The surface this antibody covers is largely helical and strongly acidic: one face of a helix studded with glutamates, flanked by the loop at the start of the chain and by a patch near its far end. It belongs to the large ribosomal subunit protein uL29, one of the proteins that, with ribosomal RNA, build the ribosome's large subunit. The structures and the effects of every swap described here were computed from models of the interface; nothing was measured in an experiment.

Target, uL29: MAILYTSEIRDMTPAEREAELEELRTELLNSKAVKAAGGAPDNPGRISELRKTIARIKTVQREEGDLADDE

Starting antibody, heavy then light variable domain: VH: EVQLVESGGGLVQPGGSLRLSCVASGFTFDYSSGNWVRQAPGKGLEWLSYITRMGTRKYYADSVKGRFTISRDNAKNSMYLQMNSLRAEDTAVYYCVRKYPYDDDEDDRISKPSWGQGTLVTVSS VL: DIVMTQSPLSLPVTPGEPASISCRSSQSVGQNKSTWLDWYLQKPGQSPQLLIYLVSPGTSGVPDRFSGSGSGTDFTLKISRVEAEDVGVYYCMQIAGPRTFGQGTRLEIK

Co-folded model of the target and the binder:
Amino acid sequence: MAILYTSEIRDMTPAEREAELEELRTELLNSKAVKAAGGAPDNPGRISELRKTIARIKTVQREEGDLADDE
Amino acid sequence: EVQLVESGGGLVQPGGSLRLSCVASGFTFDYSSGNWVRQAPGKGLEWLSYITRMGTRKYYADSVKGRFTISRDNAKNSMYLQMNSLRAEDTAVYYCVRKYPYDDDEDDRISKPSWGQGTLVTVSS
Amino acid sequence: DIVMTQSPLSLPVTPGEPASISCRSSQSVGQNKSTWLDWYLQKPGQSPQLLIYLVSPGTSGVPDRFSGSGSGTDFTLKISRVEAEDVGVYYCMQIAGPRTFGQGTRLEIK
């Protein structure tokens, strides 16, 4: 089961997409830290699903133009 | 088939506090972002607050910022709205709104928000 | 915040006739590939329900008589033939910034 489906991500505001992305990045970092310390992963494939979900959000952010005009 | 049940509404005097609860149940439930929306009697809808899946980020409409606090307890499938410094204009039916997968076809599923039935908050002296 | 203005606010309709509801935003809510505007219907005595997702023609799960259109700041919801079950209050909502709703359009059978 996906953590977030693309349709859910498209129905977020730009601020919500960024907030969920940051939250997912933190989850991924913590999952990698547990694994590196020799902890047993309780949910095989969680790291892979986190990475997929992060990629989905970034794709939608690019498609929707969430990035501010910082130029 | 996610069901959302709000509770905690009631009559309160201006300046008072209430805590609203929203409990989710369903066949398959992943953690999802949550929202609170209200509707004053005979009036339109007003979005109030958003909380991320794991609760690390929170957003509030200007009308309630500083007075209301959204929170969640994912182990209990619950979301909360702590309302302080209540005013007469806060009188409304309060809905919790959470997303969940609606169609299990797996490609480009349309995520439809799930809304509770609402809980009435009346702020009156 | 982006202000959403609906017109008309009250819409009495004879069954079988078309209806049209306008929604205008104070600034653009569409850009690039998507238009960030949803339509909700609140039937009498019920919670609001999502009707149209992201101004998409042929949104799944919605009868064909409903269609959404528009871009930029001007959006329209059309009902080709109003039925008795369509009564209720229709709201547009933008998601380009912090979510805001229009004031609602009450559709009634006259």
């Amino acid at each position: 089961m996906a953590i977030l489906y693309t349709s859910e991500i498209r129905d977020m505001t730009p601020a919500e997409r960024e907030a969920e992305l940051e939250e997912l990045r933190t989850e991924l970092l913590n999952s990698k830290a547990v694994k590196a310390a020799g902890g047993a992963p309780d949910n095989p494939g969680r790291i892979s699903e986190l990475r997929k979900t992060i990629a989905r959000i970034k794709t939608v952010q690019r498609e929707e133009g969430d990035l501010a005009d910082d130029e | 088939e996610v069901q959302l049940v709000e509770s905690g509404g009631g009559l309160v005097q201006p300046g008072g506090s209430l805590r609203l609860s929203c409990v989710a149940s369903g066949f398959t439930f992943d953690y999802s972002s949550g929202n609170w929306v209200r509707q004053a009697p005979g009036k339109g809808l007003e979005w109030l607050s958003y909380i991320t899946r794991m609760g690390t980020r929170k957003y509030y409409a200007d009308s309630v910022k500083g007075r209301f606090t959204i929170s969640r307890d994912n182990a209990k499938n619950s979301m909360y709205l702590q309302m302080n410094s209540l005013r007469a204009e806060d009188t409304a039916v309060y809905y919790c709104v959470r997303k969940y997968p609606y169609d299990d076809d797996e490609d480009d599923r349309i995520s439809k928000p799930s809304w509770g039935q609402g809980t009435l908050v009346t702020v009156s002296s | 915040d982006i202000v959403m203005t609906q017109s008309p606010l009250s819409l009495p309709v004879t069954p079988g006739e078309p209806a049209s509801i306008s929604c205008r935003s104070s600034q653009s809510v569409g850009q690039n590939k998507s238009t960030w505007l949803d339509w909700y219907l609140q039937k009498p005595g019920q919670s609001p329900q999502l009707l149209i997702y992201l101004v998409s023609p042929g949104t799944s799960g919605v009868p064909d008589r409903f269609s959404g259109s528009g871009s930029g700041t001007d959006f329209t919801l059309k009902i080709s033939r109003v039925e008795a079950e369509d009564v209720g209050v229709y709201y547009c909502m933008q998601i380009a910034g912090p979510r805001t709703f229009g004031q609602g359009t009450r559709l009634e059978i006259k």

Residues are numbered sequentially along each chain, not by an antibody scheme. In the starting model, the heavy chain's second CDR loop lay along the glutamate-rich helix. Heavy Arg53 formed a salt bridge with the target's Glu27 and heavy Arg57 one with Glu22, while heavy Thr52, Met54, Gly55 and Thr56 all hydrogen-bonded to Glu23. The third heavy loop reached Asp11 through Lys99 and Tyr5 through Pro101. The light chain held the other side: Arg99 bridged to Glu16, and Ser34 and Trp36 met Glu64. One feature looked unhelpful, light Asp38 sitting close to the target's Asp11, acid near acid.

Binding to the target after heavy Ser33Tyr/light Arg99Asn was predicted to fall sharply. Heavy Ser33, in the first CDR loop, had only grazed the target's Glu20. Light Arg99, in the third light loop, did much more: its side chain hydrogen-bonded to the backbone of Asp11, lay against Thr13 and paired with Glu16. Asparagine is shorter and uncharged, so it could not replace that salt bridge, which may explain part of the loss. The mutant's modelled placement was too uncertain to read new contacts from, and the two swaps were not separated. The parent was kept.

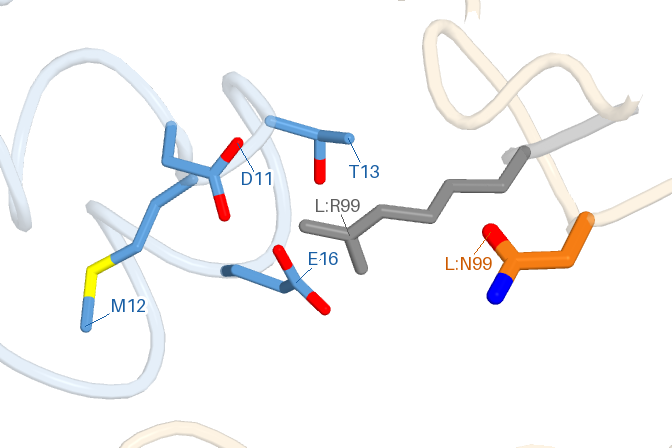
Light Arg99Asn beside the target's Asp11, Met12, Thr13 and Glu16, with the old side chain in gray, the new one in orange and the target in blue. In every panel, a dashed line is a polar contact in that particular model; the discussion ignores those that don't recur across predictions.

The heavy Thr52Ile/Arg57Ile mutant was modelled as a far weaker binder than the parent. Both positions are in the second heavy loop. Thr52 rested on the target's Ala19 and Glu20 and hydrogen-bonded to Glu23; Arg57 lay against Ala19 and paired with Glu22. Isoleucine can offer neither a side-chain hydrogen bond nor a charge, a likely handicap opposite so many glutamates. No dependable pose came out for the mutant, so its own contacts remain unknown. The parent stood unchanged.

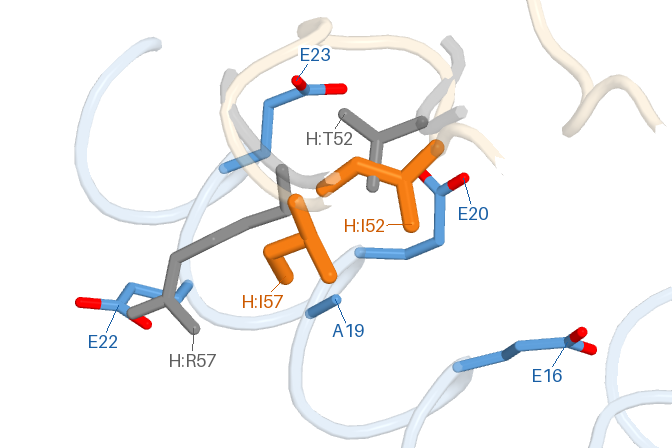
Heavy Thr52Ile and Arg57Ile laid onto the earlier design's pose, with the target's Glu16, Ala19, Glu20, Glu22 and Glu23.

For heavy Thr28Arg/Thr52Lys, the computed call was much worse. Thr28, in the first heavy loop, had no lasting contact with the target. Thr52 was the same residue that touched Ala19, Glu20 and Glu23. Lysine brought a positive charge to an acidic surface, yet the prediction still dropped. One inference is that its longer chain did not fit where the compact threonine had been, though the model gave no trustworthy placement to check this, and Thr28Arg may have contributed. Neither swap was carried forward.

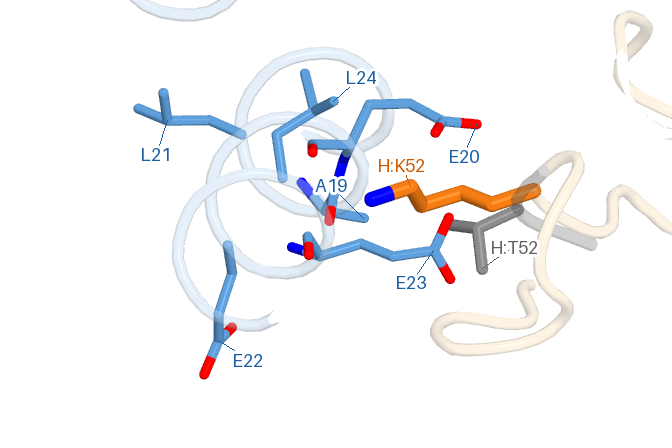
Heavy Thr52Lys laid onto the earlier design's pose, near the target's Ala19, Glu20, Leu21, Glu22, Glu23 and Leu24.

Binding to the target after light Tyr53Ile/Arg99Leu was expected to be greatly reduced. Light Tyr53, a framework residue, used its side chain to hydrogen-bond to the backbone of the target's Ser7 and also lay against Asp11. Arg99 made the contacts with Asp11, Thr13 and Glu16 already described. Both replacements are purely hydrophobic, so the polar and charged interactions had no substitute, a plausible reason for the drop. With the mutant's pose poorly defined, the share owed to each swap cannot be told. The parent remained.

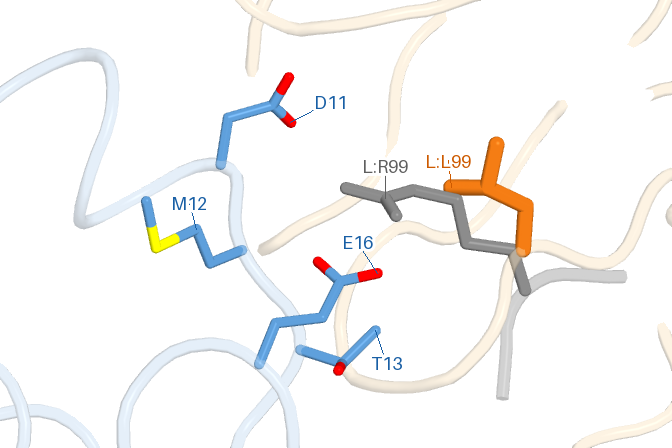
Light Arg99Leu laid onto the earlier design's pose, with the target's Asp11, Met12, Thr13 and Glu16.

The heavy Ile51Tyr/Gly55Ser mutant was predicted to bind far more weakly than the parent. Ile51, in the second heavy loop, came near the target's Glu20 without a firm contact. Gly55, at the turn of the same loop, hydrogen-bonded to Glu23 through its backbone. Swapping isoleucine for the bulkier, aromatic tyrosine, or giving the glycine a side chain, could have disturbed the loop. That is only a guess, because the new interface was not modelled reliably. The search went on from the same parent.

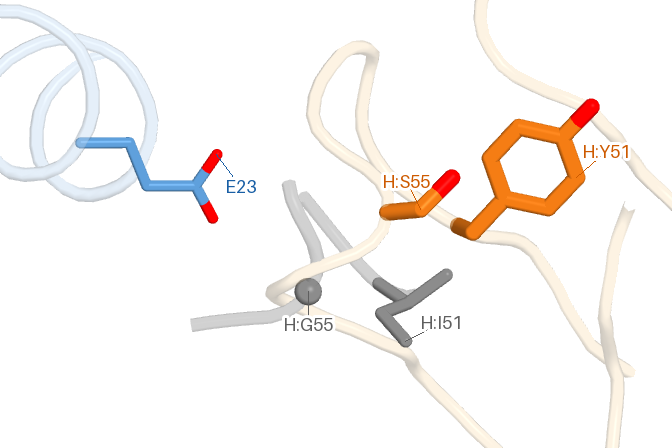
Heavy Ile51Tyr and Gly55Ser, with the target's Glu23.

For heavy Tyr50Lys/Arg57Tyr, the computed call was no clear difference. Tyr50, at the base of the second heavy loop, had rested on the target's Glu16 and hydrogen-bonded to Glu20. Lysine gave up the Glu20 bond but gained a salt bridge with Glu16. At position 57, tyrosine lost arginine's salt bridge with Glu22 but kept contact there through packing and a hydrogen bond, and still touched Ala19. Elsewhere, heavy Thr52 and Tyr59 left Ala19 and light Trp36 lost its hydrogen bond to Glu64, while Tyr59 moved against Glu16 and heavy Asp108 met Tyr5. Gains and losses seem roughly to have cancelled. The mutant offered no advantage, so the parent was retained.

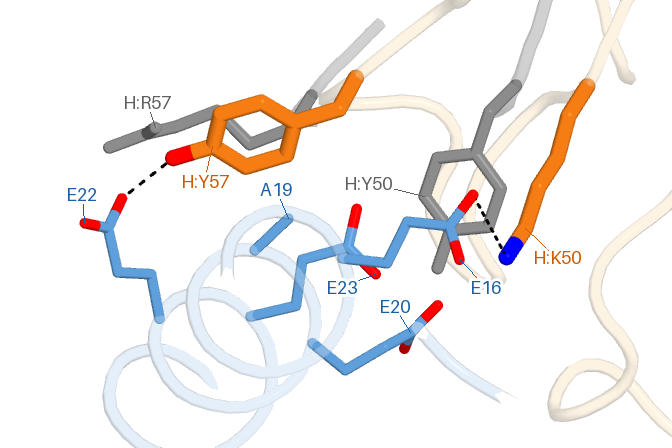
Heavy Tyr50Lys and Arg57Tyr, with the target's Glu16, Ala19, Glu20, Glu22 and Glu23.

Binding to the target after heavy Arg53Phe/Pro101Thr was predicted to drop steeply. Arg53, in the second heavy loop, had the broadest set of contacts on this chain: it lay against the target's Ile3 and Leu4, its backbone hydrogen-bonded to Glu20 and Glu23, and its side chain paired with Glu27, despite the like charge of Arg46 nearby. Pro101, in the third loop, rested on Tyr5. Phenylalanine could in principle suit Ile3 and Leu4 but has no charge for Glu27, which probably mattered. The mutant's contacts could not be resolved, and Pro101Thr may share the blame. Both swaps were dropped.

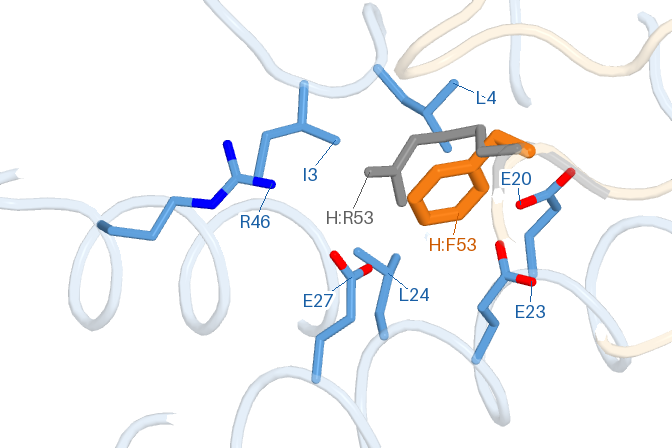
Heavy Arg53Phe laid onto the earlier design's pose, with the target's Ile3, Leu4, Glu20, Glu23, Leu24, Glu27 and Arg46.

The heavy Ser33Thr/Arg53Thr mutant was modelled as a much weaker binder than the parent. Ser33 made only a glancing approach to the target's Glu20, and threonine is a modest change there. Arg53Thr was more drastic, replacing a long, charged side chain with a short, neutral one that could not pair with Glu27. That loss is the likelier cause, although the swaps were made together and the modelled position was again unreliable. The parent carried on as before.

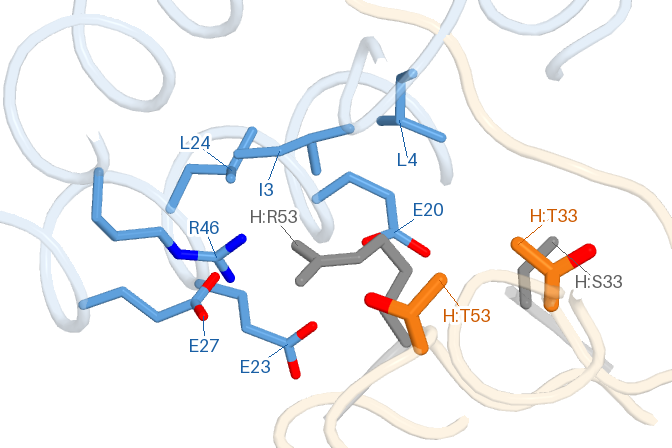
Heavy Ser33Thr and Arg53Thr laid onto the earlier design's pose, with the target's Ile3, Leu4, Glu20, Glu23, Leu24, Glu27 and Arg46.

For heavy Thr56Ser/Ser111Ile, the computed call was better. Thr56, in the second heavy loop, hydrogen-bonded to the target's Glu23 through both backbone and side chain, and serine, which keeps the hydroxyl, preserved all of this. Ser111, in the third heavy loop, had made no lasting contact; isoleucine now lay against Ser7 and Glu8. That added contact from a larger side chain may account for the gain, but the swaps were not tested apart. Both were carried forward, and this mutant became the parent.

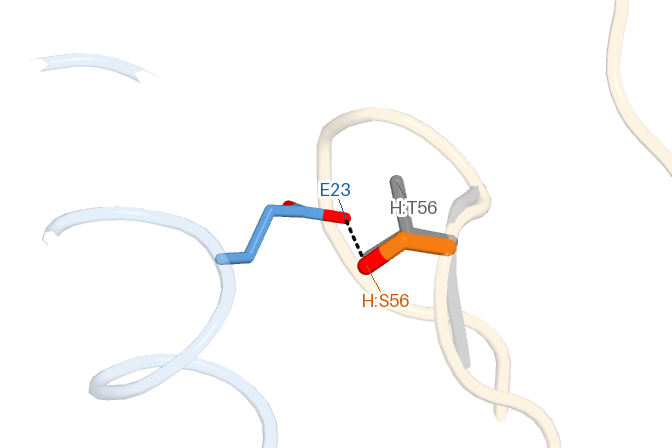
Heavy Thr56Ser, with the target's Glu23.

Binding to the target after heavy Tyr50Lys/Arg57Asn was predicted to be severely reduced. As in the earlier mutant with Tyr50Lys, the lysine exchanged its hydrogen bond to Glu20 for a salt bridge with Glu16. The difference lay at position 57, where asparagine still touched the target's Ala19 but no longer reached Glu22. Tyrosine had kept a hold on Glu22, so losing that contact may be what hurt, though the two mutants came from different parents. Heavy Lys99 also lost its hydrogen bond to the backbone of Asp11. The new parent was left as it was.

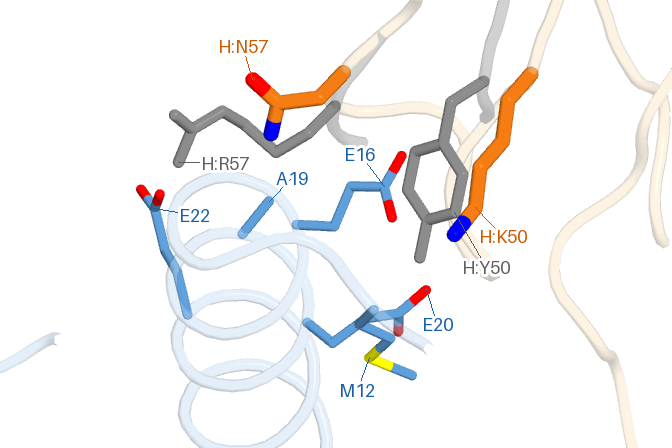
Heavy Tyr50Lys and Arg57Asn, with the target's Met12, Glu16, Ala19, Glu20 and Glu22.

The heavy Gly55Tyr/Ile110Gln mutant was expected to bind far less well than the parent. Gly55 again contributed its backbone hydrogen bond to the target's Glu23, while Ile110, in the third heavy loop, only skimmed Ser7. Tyrosine puts a large aromatic group where there had been no side chain at all, and crowding is a reasonable suspicion. The pose was too uncertain to confirm it or to clear Ile110Gln. Neither swap was adopted.

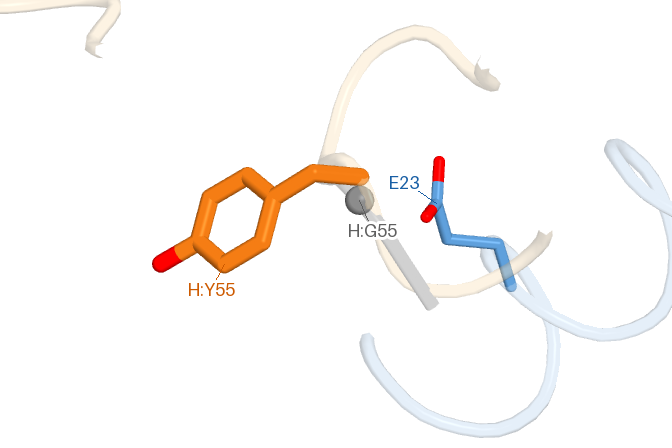
Heavy Gly55Tyr, with the target's Glu23.

For heavy Tyr59Ala/Arg109Ser, the computed call was no clear difference. Tyr59, at the edge of the second heavy loop, had rested on the target's Ala15 and Ala19, and alanine was too small to keep those contacts. Arg109, in the third loop, had barely approached Ser7; serine lay against Tyr5 and hydrogen-bonded to Ser7 through its backbone. Light Tyr53 also gained contacts with Ser7. These additions may have offset the loss at position 59. The parent kept its place.

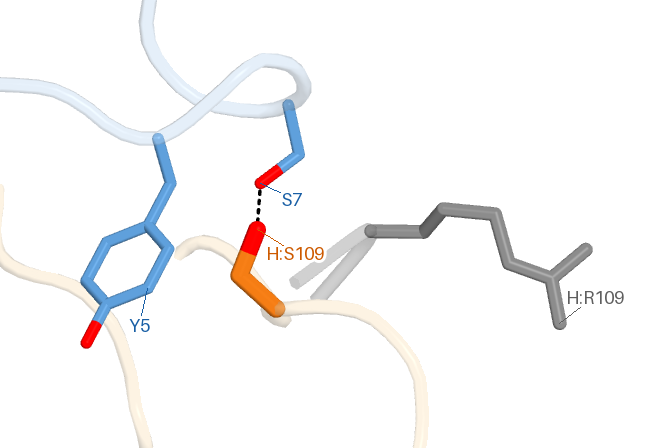
Heavy Arg109Ser, with the target's Tyr5 and Ser7.

Binding to the target after heavy Asp103Gln/light Thr35Tyr was predicted to be about the same. Neither Asp103, in the third heavy loop, nor Thr35, in the first light loop, had a lasting contact with the target, and neither replacement made one. The only change listed was a hydrogen bond from light Tyr53 to the backbone of the target's Ser7. With both swaps outside the direct contacts, a flat result is unsurprising. Neither was kept.

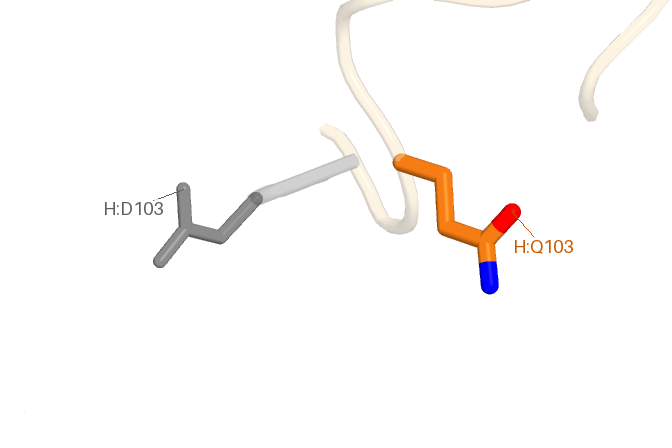
Heavy Asp103Gln, with the old binder laid onto the new pose and no target residue close enough to be drawn.

The heavy Thr52Gln/light Ser34Asn mutant was modelled as a far weaker binder than the parent. This time the contacts could be read. Glutamine hydrogen-bonded to the target's Glu20 and Glu23 but lost touch with Ala19. Around it, heavy Tyr50 lost its hydrogen bond to Glu20, and heavy Arg53 lost its backbone bond to Glu20 and its contact with Ile3. Light Asn34 moved its hydrogen bond from Glu64 to the backbone of Glu63. The longer glutamine may have unsettled its neighbours, though Ser34Asn cannot be excluded. The parent was preserved.

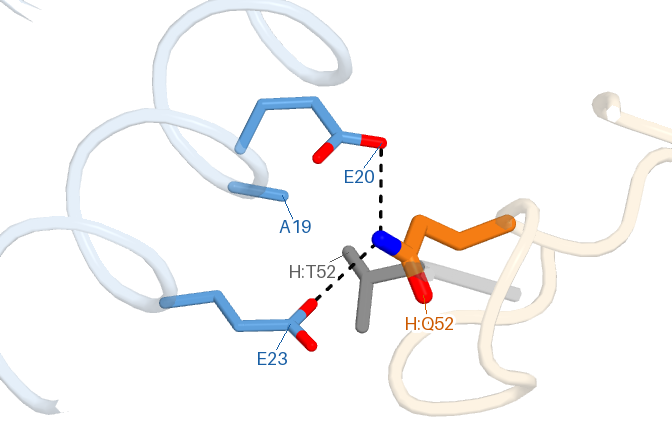
Heavy Thr52Gln, with the target's Ala19, Glu20 and Glu23.

For heavy Tyr102Pro/Arg109Tyr, the computed call was better. Both residues are in the third heavy loop. Tyr102 had no lasting contact, whereas proline lay against the target's Tyr5. At position 109, tyrosine formed a backbone hydrogen bond to Ser7, where arginine had hardly touched. Heavy Ile111 now met Tyr5 as well, and light Tyr53 gained contacts with Ser7. A fuller nonpolar and aromatic cluster around Tyr5 may explain the improvement, but the pair cannot be divided. Both swaps were carried forward into a new parent.

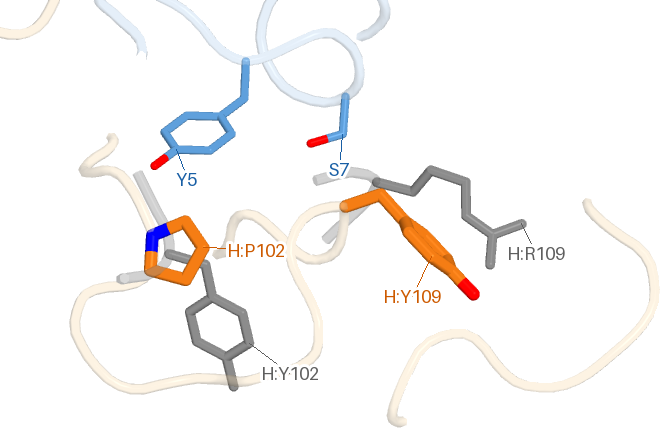
Heavy Tyr102Pro and Arg109Tyr, with the target's Tyr5 and Ser7.

Binding to the target after heavy Asp108Lys/light Ile95Leu was predicted to be essentially unchanged. Heavy Asp108 had no lasting contact, and lysine came only marginally near the target's Tyr5. Light Ile95, in the third light loop, rested on Asp11, and leucine, similar in size and equally nonpolar, did the same. Heavy Lys99 picked up a contact with Glu8, without a visible benefit. The parent was not replaced.

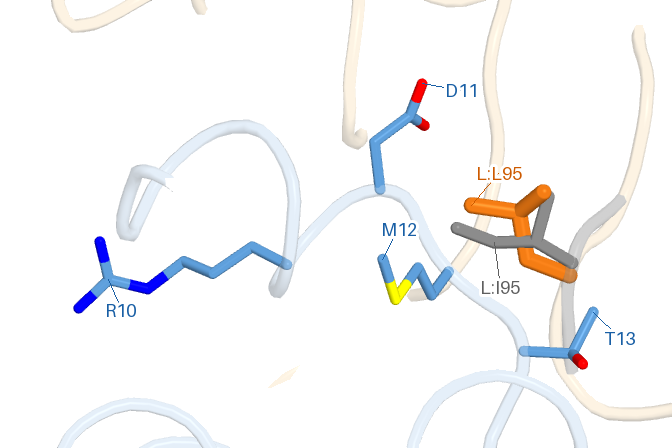
Light Ile95Leu, with the target's Arg10, Asp11, Met12 and Thr13.

The heavy Thr52Asn/Arg53Met mutant was predicted to be a far weaker binder than the parent. Asparagine is polar like threonine, and methionine is long like arginine, but methionine has no charge to pair with the target's Glu27. That is a probable part of the loss. With both neighbours altered at once and no settled pose, the damage cannot be assigned to either. The parent survived intact.

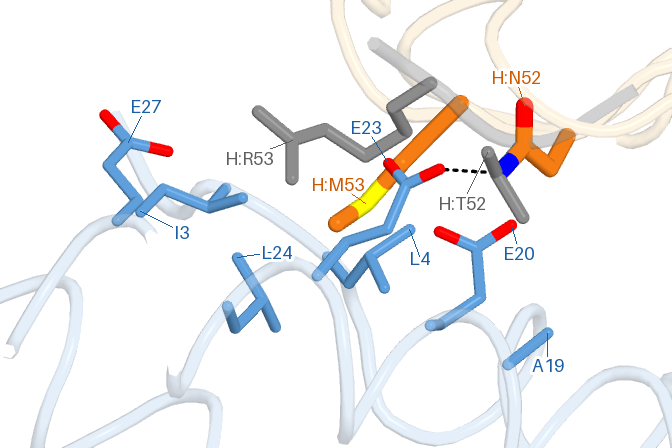
Heavy Thr52Asn and Arg53Met, with the target's Ile3, Leu4, Ala19, Glu20, Glu23, Leu24 and Glu27.

For heavy Arg53Ser/light Trp36Tyr, the computed call was much worse. Serine removed the charge facing the target's Glu27 along with most of the side chain's reach. Light Trp36, in the first light loop, had hydrogen-bonded to Glu64 and lain against it; tyrosine is aromatic too, but smaller. Losing arginine's charge again seems a likely contributor, while the part played by Trp36Tyr is unknown, since the contacts could not be modelled dependably. Neither swap was taken up.

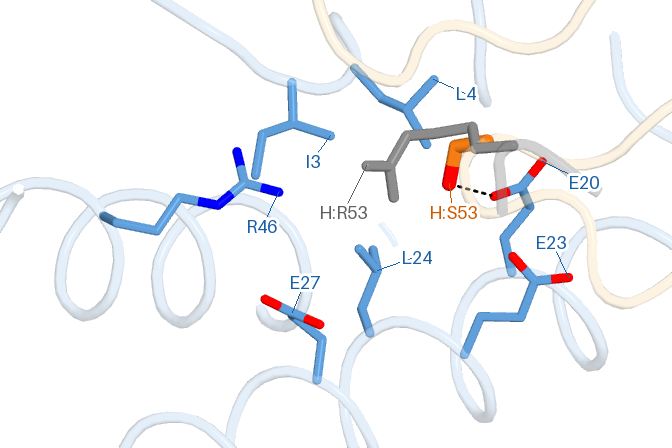
Heavy Arg53Ser, with the target's Ile3, Leu4, Glu20, Glu23, Leu24, Glu27 and Arg46.

The best design overall was therefore the parent carrying heavy Thr56Ser, Ser111Ile, Tyr102Pro and Arg109Tyr. It was predicted to bind better than the starting antibody, with moderate confidence in its modelled interface.

Final antibody, heavy then light variable domain: VH: EVQLVESGGGLVQPGGSLRLSCVASGFTFDYSSGNWVRQAPGKGLEWLSYITRMGSRKYYADSVKGRFTISRDNAKNSMYLQMNSLRAEDTAVYYCVRKYPPDDDEDDYIIKPSWGQGTLVTVSS VL: DIVMTQSPLSLPVTPGEPASISCRSSQSVGQNKSTWLDWYLQKPGQSPQLLIYLVSPGTSGVPDRFSGSGSGTDFTLKISRVEAEDVGVYYCMQIAGPRTFGQGTRLEIK

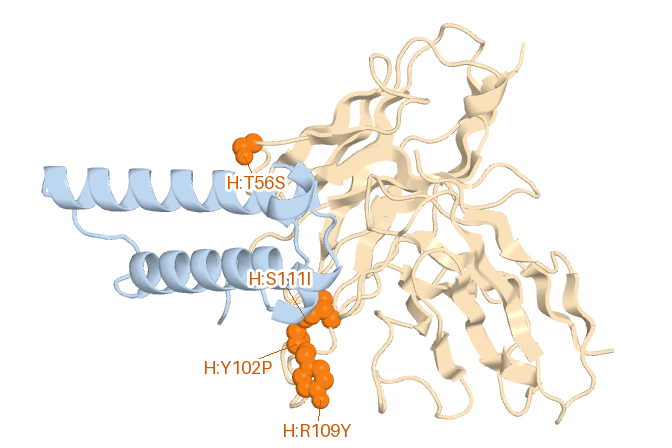
The whole final complex, with the target in pale blue, the binder in pale orange and the side chains that differ from the start shown as orange spheres.

What this target wants, as far as the predictions show, is a binder that answers its acidic helix with well-placed positive charge and compact polar groups. Heavy position 53 favored arginine, which pairs with Glu27; phenylalanine, threonine, methionine and serine all appeared in much weaker mutants, though always beside a second swap. Light position 99 also favored arginine, facing Glu16, over asparagine or leucine, with the same caveat.

Heavy position 52 favored threonine, small enough to sit on Ala19 and polar enough to bond to Glu23. Isoleucine, lysine, asparagine and glutamine all came with large predicted losses, so neither added charge nor polarity alone was enough. Heavy position 55 is best left as glycine, since serine and tyrosine both accompanied steep drops. Position 56 needs a small hydroxyl side chain, and serine kept threonine's contacts with Glu23. Position 57 seems to need a residue that reaches Glu22: arginine did, and tyrosine was tolerated, while isoleucine and asparagine featured in much weaker mutants.

The third heavy loop offered the room to improve. Nonpolar or aromatic residues at 102, 109 and 111, near Tyr5, Ser7 and Glu8, accompanied both predicted gains, although no single swap there was isolated. Heavy Tyr50 and Tyr59 looked more replaceable, provided contacts elsewhere compensate, and light position 95 accepted either isoleucine or leucine. The predictions favor keeping the charged and compact contacts on the helix, building nonpolar contact around Tyr5, and avoiding neutral replacements for the key arginines or bulk at the glycine turn.